Antibody Fv variants against a barstar domain-containing protein

The target is a barstar (barnase inhibitor) domain-containing protein, or possibly one domain of it: MTELQDEAIRLGQHFLYAHCLAGLTKQQVLATISESFLFPKSLSKNLEALRVCLTETMFKAGPQTGFLVVLEQLPNTQKFDKEARETLLDVFRDAADYWAEKKVPFRVFYSFV

The starting Fv is: VH: QVQLQESGPGLVKPSETLSLTCTVSGFSSLNIILHWVRQAPGKGLEWLGVINQFGYKRYNTPFTSRLTISVDTSKNQFSLKLSSVTAADTAVYYCARSEDGYFLHWGQGTLVTVSS VL: EIVLTQSPDFQSVTPKEKVTITCRASQSFDDGLHWYQQKPDQSPKLLIKHVSTLASGIPSRFSGSGSGTDFTLTINSLEAEDAATYYCQQTNTYPYTFGQGTKLEIK

Structure prediction before any mutation:
């Protein structure tokens, strides 16, 4: 984590970091990510809204140098199962594809409980 | 549990820069979202801005040209600087930690008086 | 920016009465409306989060309700220790905003 943060600073990239508490549901994981990234609650209520915040909303904010995203301790429980994890990570994969078309680095690192 | 403590000079001259720190202790969460709020004597609460522990921040619109919020993660310290102060900036300044939007943990506040 | 207007600004109340404080928003939003109590020379203290959820350690005589643009804080049987100023806050959009406050005093 410290190494990745230092790299983002050195490259002038946005360091977007979220750390999940134990036992969170899908909605609670989404809320944790949105709050950690300082996205408006009104714009981040579901996965599609999160996708928009990571792409179109950030694009409209002006030129971007790049993003280094860290999602730590994503739950692996009945409340947040394999399907929930995969659909969340698909949002970040889509965001990476979006920024790749614009020649902007978008790297995602994640870990599970 | 989590404790927040504001510190800084109580008196600042007009046109100078107000500078405060907020020290966070008792921390057990890696997701620190820290807000600055002020309250002029006898008046209501005014939100100034927010910063996370990695330096990503947002300011209330009237303060974007004068306000700087920053963080030193090695010291668990959050800082506020407000330039070109006037008597209208006299207030009690609070730091507060949010969780899911609401402010659960507040510092005790520190009064800053802007006076010649 | 979402402006929150509280009513009344001030109320002098007899103990054991029911007190209702309203908070009206300039724009509709979901559930990011919170209530705080502030006593003289103290920091604000969270009472109600997300419209109606009582914060930990807050007496059950406090309750919250509302939706859209109209929100209410209720104190069912006022106690002397409830003399304070009460604020609503919205956290649905930036900038975060507070109502102007409602001061309650005990007769």
């Amino acid at each position: 984590m410290t190494e990745l943060q230092d790299e983002a600073i050195r490259l002038g990239q946005h360091f977007l970091y979220a750390h999940c508490l134990a036992g969170l549901t899908k909605q609670q994981v989404l809320a944790t990510i949105s709050e950690s990234f300082l996205f408006p609650k009104s714009l981040s209520k579901n996965l599609e809204a999160l996708r928009v915040c990571l792409t179109e909303t950030m694009f409209k904010a002006g030129p971007q140098t790049g993003f280094l995203v860290v999602l730590e301790q994503l739950p692996n429980t009945q409340k947040f199962d394999k399907e929930a994890r995969e659909t969340l990570l698909d949002v970040f994969r889509d965001a990476a594809d979006y920024w790749a078309e614009k020649k902007v680095p978008f790297r995602v690192f994640y870990s599970f409980v | 549990q989590v404790q927040l403590q504001e510190s800084g000079p109580g008196l600042v001259k007009p046109s100078e820069t107000l500078s405060l720190t907020c020290t966070v202790s008792g921390f057990s969460s890696l997701n620190i979202i820290l807000h600055w709020v002020r309250q002029a004597p006898g008046k209501g609460l005014e939100w100034l801005g927010v910063i996370n522990q990695f330096g990503y921040k947002r300011y209330n619109t009237p303060f974007t040209s004068r306000l700087t919020i920053s963080v030193d993660t090695s010291k668990n310290q959050f800082s506020l600087k407000l330039s070109s102060v006037t008597a209208a900036d006299t207030a009690v300044y609070y730091c507060a930690r949010s969780e899911d939007g609401y402010f659960l943990h507040w510092g005790q506040g520190t009064l800053v008086t802007v006076s010649s | 920016e979402i402006v929150l207007t509280q009513s009344p600004d001030f109320q002098s109340v007899t103990p054991k009465e029911k007190v209702t404080i309203t908070c009206r928003a300039s724009q509709s939003f979901d559930d990011g409306l919170h209530w705080y109590q502030q006593k003289p020379d103290q920091s604000p203290k969270l009472l109600i989060k997300h419209v109606s959820t009582l914060a930990s350690g807050i007496p059950s005589r406090f309750s919250g309700s509302g939706s859209g643009t109209d929100f209410t804080l209720t104190i069912n049987s006022l106690e002397a220790e409830d003399a304070a100023t009460y604020y609503c806050q919205q956290t649905n959009t930036y900038p975060y905003t507070f109502g102007q406050g409602t001061k309650l005093e005990i007769k």

All structures and binding outcomes here are computed predictions, and none has been checked by experiment.

The first variant, H:I33R + L:Y94F, ranks far worse than the starting baseline. (H: and L: mark the antibody's heavy and light chains, each numbered sequentially; target residues have no prefix.) H:Ile33 originally rests against Glu35 and Leu38, and L:Tyr94 against Leu38 and Pro40. A charged arginine may suit the nonpolar Leu38 poorly, but the variant yields no reliable bound structure to show which mutation matters.

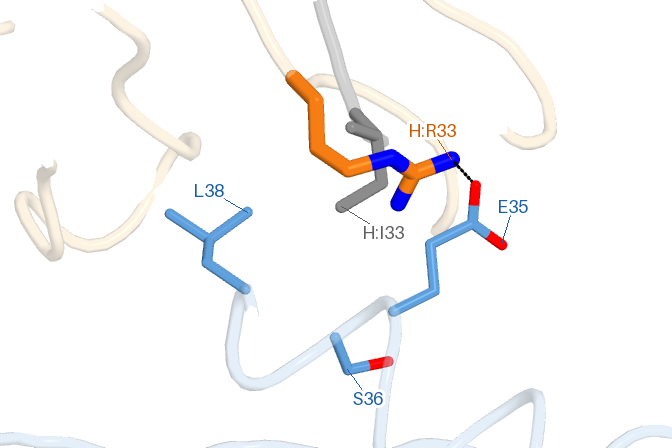
H:I33R, with the old side chain in gray, the new one in orange, and target residues Glu35, Ser36 and Leu38 in blue. These views use one predicted model apiece and draw its polar contacts as dashes; some don't hold up in repeat predictions, and the text doesn't count them.

H:I33Y + L:T91Y is predicted to weaken binding greatly. Large rings replace both the isoleucine and L:Thr91, which only grazes Lys41. Crowding at either site is plausible, though the complex is too uncertain to confirm it.

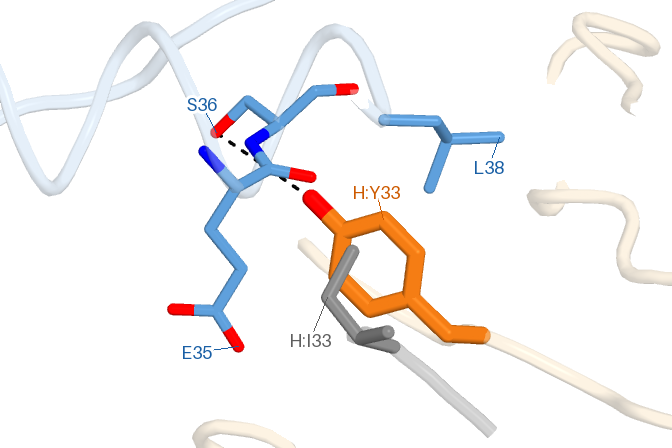
H:I33Y beside target residues Glu35, Ser36 and Leu38.

With H:N31I, predicted affinity is lower. H:Asn31 in CDR-H1 lies against His19 and hydrogen-bonds to its backbone. An isoleucine side chain cannot make that bond, a likely cause, although the variant cannot be placed reliably on the target.

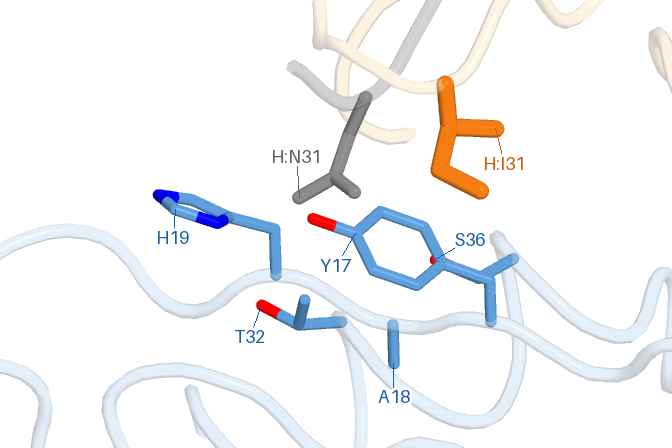
H:N31I near target residues Tyr17, Ala18 and His19.

H:L30P + L:N92D ranks far better and becomes the baseline. H:Pro30 keeps the leucine's contact with His19 but gives up Tyr17, while H:Tyr56 gains contact with Leu16. In CDR-L3, L:Asp92 retains the backbone hydrogen bonds to Lys41 and Ser42. Proline may steady its loop, and a negative charge may suit the nearby Lys41, but the two contributions cannot be separated.

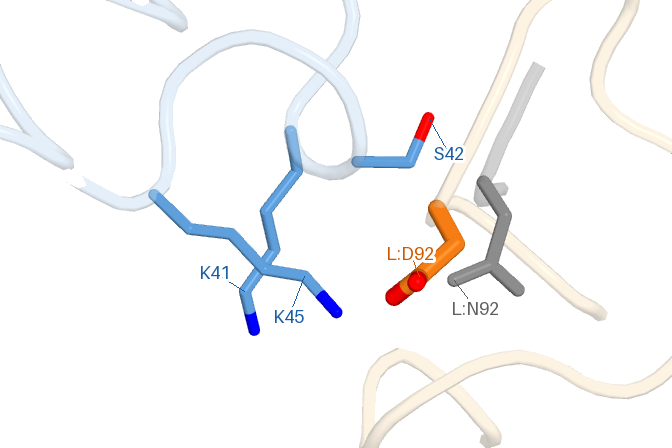
L:N92D with target residues Lys41, Ser42 and Lys45.

The modelled interface deteriorates sharply with H:R58L + L:D30R. H:Leu58 still touches Leu38 but lacks the arginine's hydrogen bond to its backbone. L:Arg30 replaces a salt bridge to Lys45 with glancing contacts, and L:Asp92 loses its backbone bond to Lys41. Placing a positive charge near two target lysines may add to the cost.

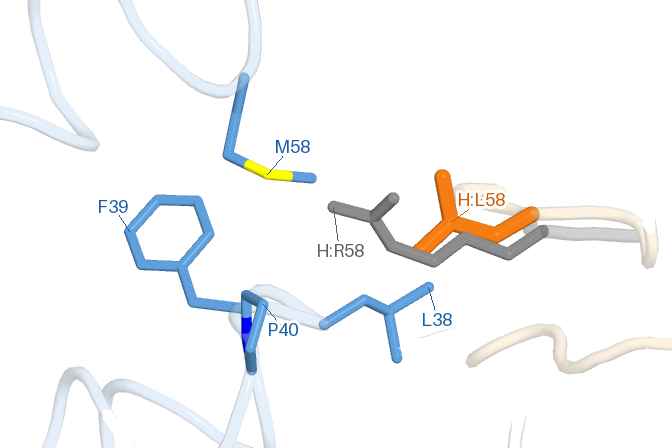
H:R58L next to target residues Leu38, Phe39 and Pro40.

H:Y56K + L:Y94I ranks about the same, so the baseline stays. In CDR-H2, H:Lys56 hydrogen-bonds to His14 and keeps the tyrosine's contacts with Leu16 and Leu38, but loses Phe37. L:Ile94 scarcely reaches Leu38 and Pro40. A polar gain may be offsetting lost packing.

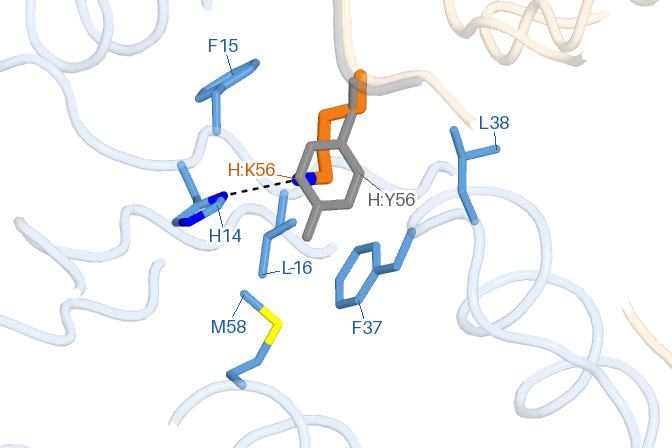
H:Y56K among target residues His14, Leu16, Phe37 and Leu38.

H:R58Y leaves predicted affinity essentially unchanged and is not kept. The tyrosine makes no lasting contact with the target, but L:Tyr94 now bonds to the Leu38 backbone, perhaps standing in for the arginine. The salt bridge from L:Asp30 to Lys45 also disappears, suggesting that it is dispensable.

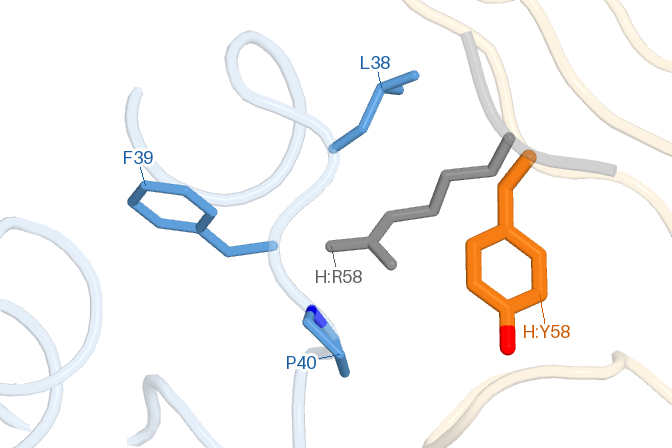
H:R58Y beside target residues Leu38, Phe39 and Pro40.

H:N31F is predicted to impair binding severely. The ring lies along Tyr17, Ala18 and His19, but the hydrogen bond to the His19 backbone is gone. H:Pro30 also loses His19, H:Ser98 and H:Gly101 lose their bonds to Glu35, and H:Asp100 comes close to that like-charged residue. The extra bulk seems to disturb the fit as far away as CDR-H3.

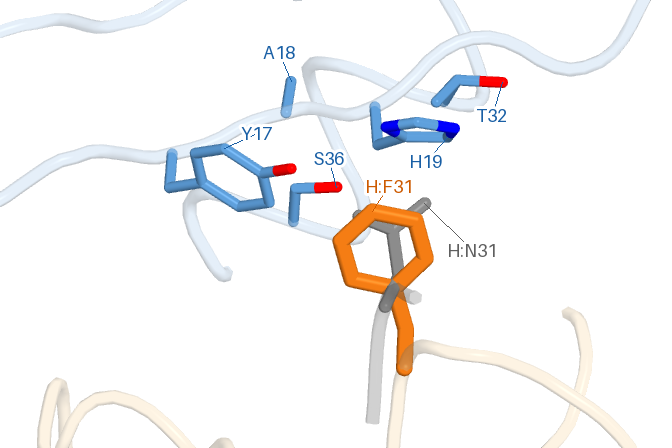
H:N31F with target residues Tyr17, Ala18 and His19.

H:N31W ranks far worse too, and gives no dependable bound structure. Three hydrophobic replacements have now fared poorly, which suggests that the site favors a small polar side chain able to bond to the His19 backbone.

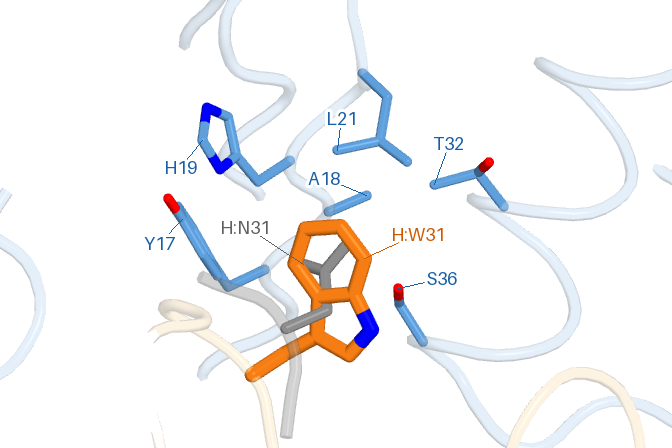
H:N31W near target residues Tyr17, His19 and Leu21.

H:G101L is predicted to strengthen binding and is carried forward. This CDR-H3 position keeps its backbone hydrogen bond to Glu35 and now has a side chain resting against Glu35 and Lys41. Leucine probably fills space beside the nonpolar stems of these charged residues. Hydrogen bonds also appear from L:Thr93 to Ser42 and from L:Tyr94 to the Leu38 backbone.

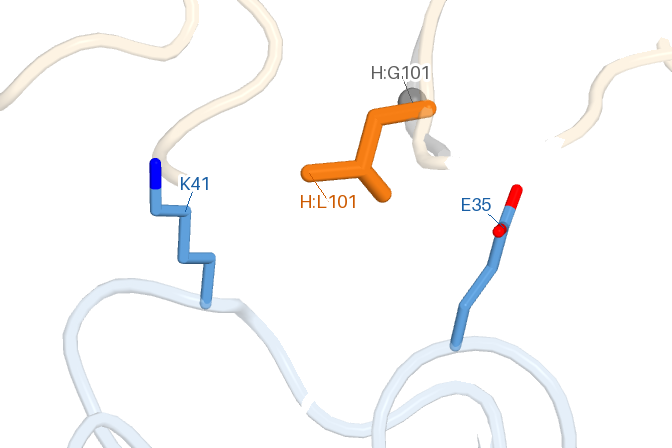
H:G101L with target residues Glu35 and Lys41.

Predicted affinity is lower for H:E99V. Both the old and the new residue only brush Glu35, so the effect is probably indirect. The neighboring H:Ser98 loses its hydrogen bond to Glu35, and the negative H:Asp100 sits close to that glutamate. A regained contact between H:Arg58 and Leu38 apparently does not compensate.

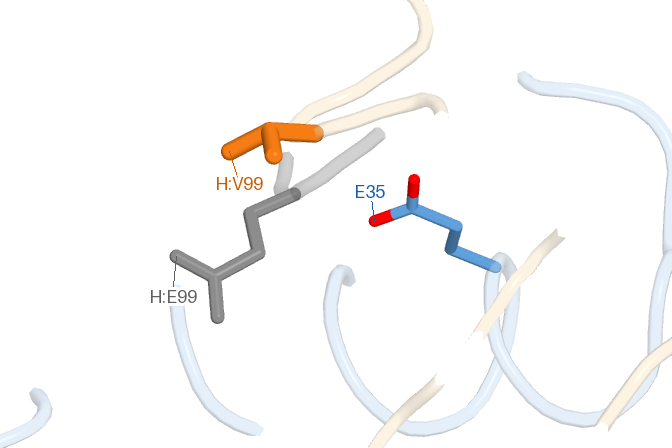
H:E99V beside target residue Glu35.

With H:I33Q + L:D31E, the modelled interface deteriorates greatly. H:Gln33 still meets Glu35 but loses the isoleucine's contact with Leu38. L:Glu31 preserves the aspartate's salt bridge to Lys41 and adds packing there. The lost hydrophobic contact is the likelier cause, though neither mutation is tested alone.

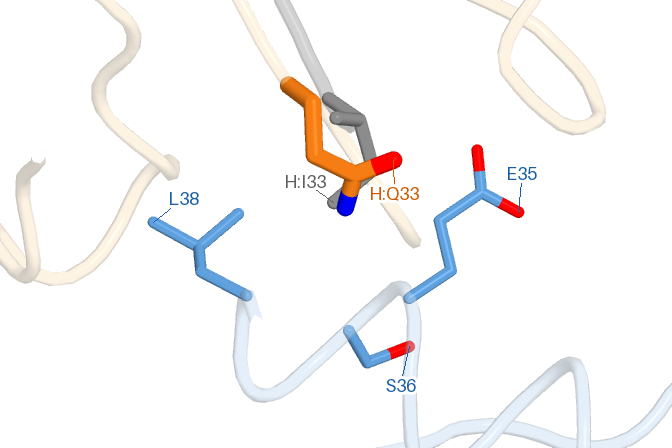
H:I33Q next to target residues Glu35, Ser36 and Leu38.

H:Y56R is predicted to improve binding and joins the baseline. Just before this mutation, the tyrosine touches His14 and Leu38. Arginine lies along Leu16, Phe37 and Leu38 and hydrogen-bonds to both His14 and the Phe37 backbone, while H:Phe54 picks up Met1. A long stem with a tip that donates several hydrogen bonds seems to suit this mixed surface; the earlier lysine bonded only to His14.

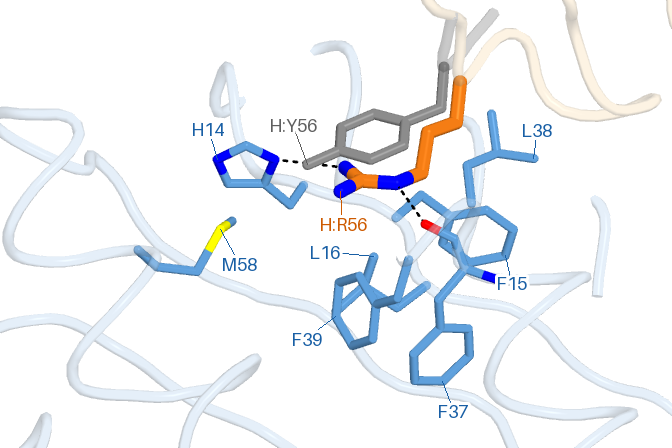
H:Y56R among target residues His14, Leu16, Phe37 and Leu38.

H:F54E + L:D31S ranks far worse. H:Phe54 covers Met1, Gln5, Phe15 and Tyr17, whereas glutamate reaches only the two aromatic residues. L:Ser31 reduces the salt bridge with Lys41 to a hydrogen bond. Leu38 also loses its contact with H:Ile33 and its backbone bond with L:Tyr94. A charge on the aromatic patch and poorer pairing with Lys41 could both contribute.

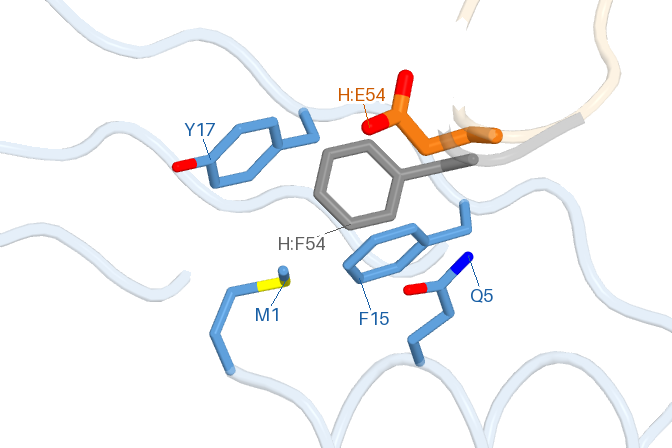
H:F54E with target residues Met1, Gln5, Phe15 and Tyr17.

H:P30S makes little difference to predicted binding, and proline stays. Serine touches His19 just as proline does, so the rigid ring appears unnecessary in this baseline.

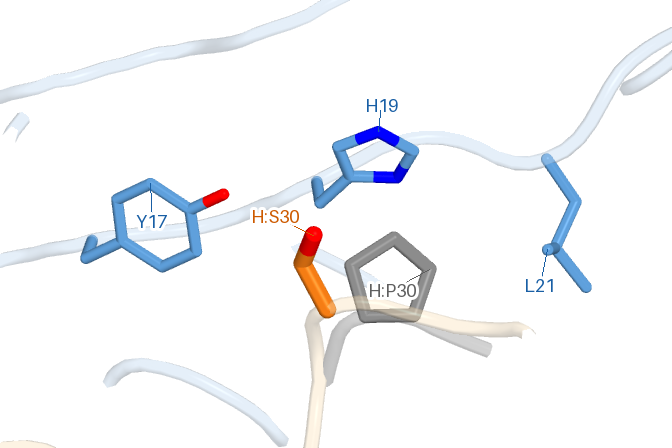
H:P30S near target residues Tyr17, His19 and Leu21.

H:F54H ranks about level with the baseline and is not adopted. Histidine loses Met1 but keeps Gln5, Phe15 and Tyr17, and adds a hydrogen bond to Gln5. The patch seems to accept a more polar residue that still offers a flat ring.

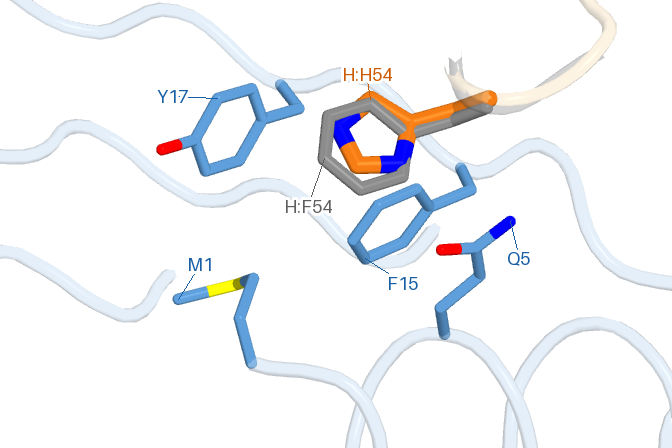
H:F54H beside target residues Met1, Gln5, Phe15 and Tyr17.

Predicted affinity holds roughly steady with L:D30T, which is not kept. Threonine only skims Lys41 and Lys45, and the salt bridge to Lys45 is lost, as is one that L:Asp92 makes to Lys41 in the baseline. Neither pair seems essential, perhaps because exposed charges are also well satisfied by water.

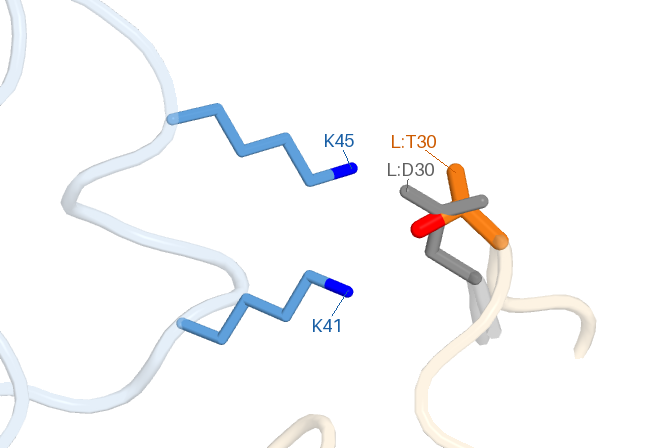
L:D30T with target residues Lys41 and Lys45.

The best design overall carries H:L30P + H:Y56R + H:G101L + L:N92D. It ranks far better than the start, and its interface is modelled with confidence.

Its sequence is: VH: QVQLQESGPGLVKPSETLSLTCTVSGFSSPNIILHWVRQAPGKGLEWLGVINQFGRKRYNTPFTSRLTISVDTSKNQFSLKLSSVTAADTAVYYCARSEDLYFLHWGQGTLVTVSS VL: EIVLTQSPDFQSVTPKEKVTITCRASQSFDDGLHWYQQKPDQSPKLLIKHVSTLASGIPSRFSGSGSGTDFTLTINSLEAEDAATYYCQQTDTYPYTFGQGTKLEIK

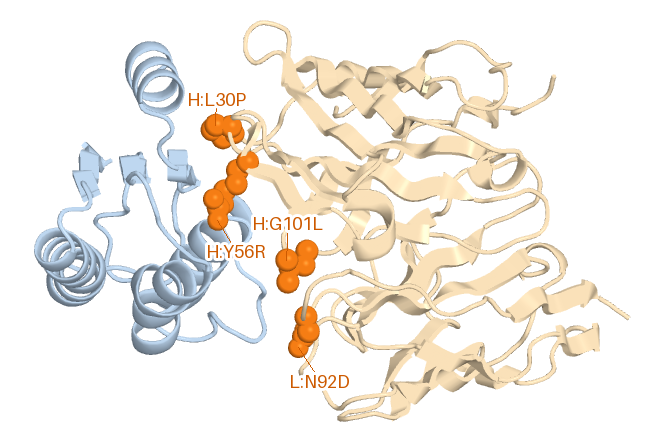
The final complex, with the target in pale blue, the binder in pale orange and the side chains that differ from the start as orange spheres.

Against this target, the predictions favor hydrogen bonds to exposed backbone combined with packing around Leu38. Along the target's strand, that means a small polar H:Asn31 for His19 and a ring at H:54, phenylalanine or histidine, for Phe15 and Tyr17. H:Ile33, H:Val50 and L:Tyr94 supply nonpolar surface for Leu38, H:Asn52 bonds to the Ser36 backbone, and the long H:Arg56 links His14 to the Phe37 backbone. Glu35 is best served by hydrogen bonds from CDR-H3, with hydrophobic H:Leu101 alongside. Lys41 is met by acidic L:Asp31 and L:Asp92, whose backbone also holds Ser42.

The predictions tolerate serine at H:30, tyrosine at H:58 and threonine at L:30. They disfavor hydrophobic replacements for H:Asn31 and mutations that loosen the bonds to Glu35, even from a position that hardly touches the target. On the evidence of paired mutations only, they also argue against larger or polar residues at H:33, an acid at H:54, and a positive charge facing Lys45.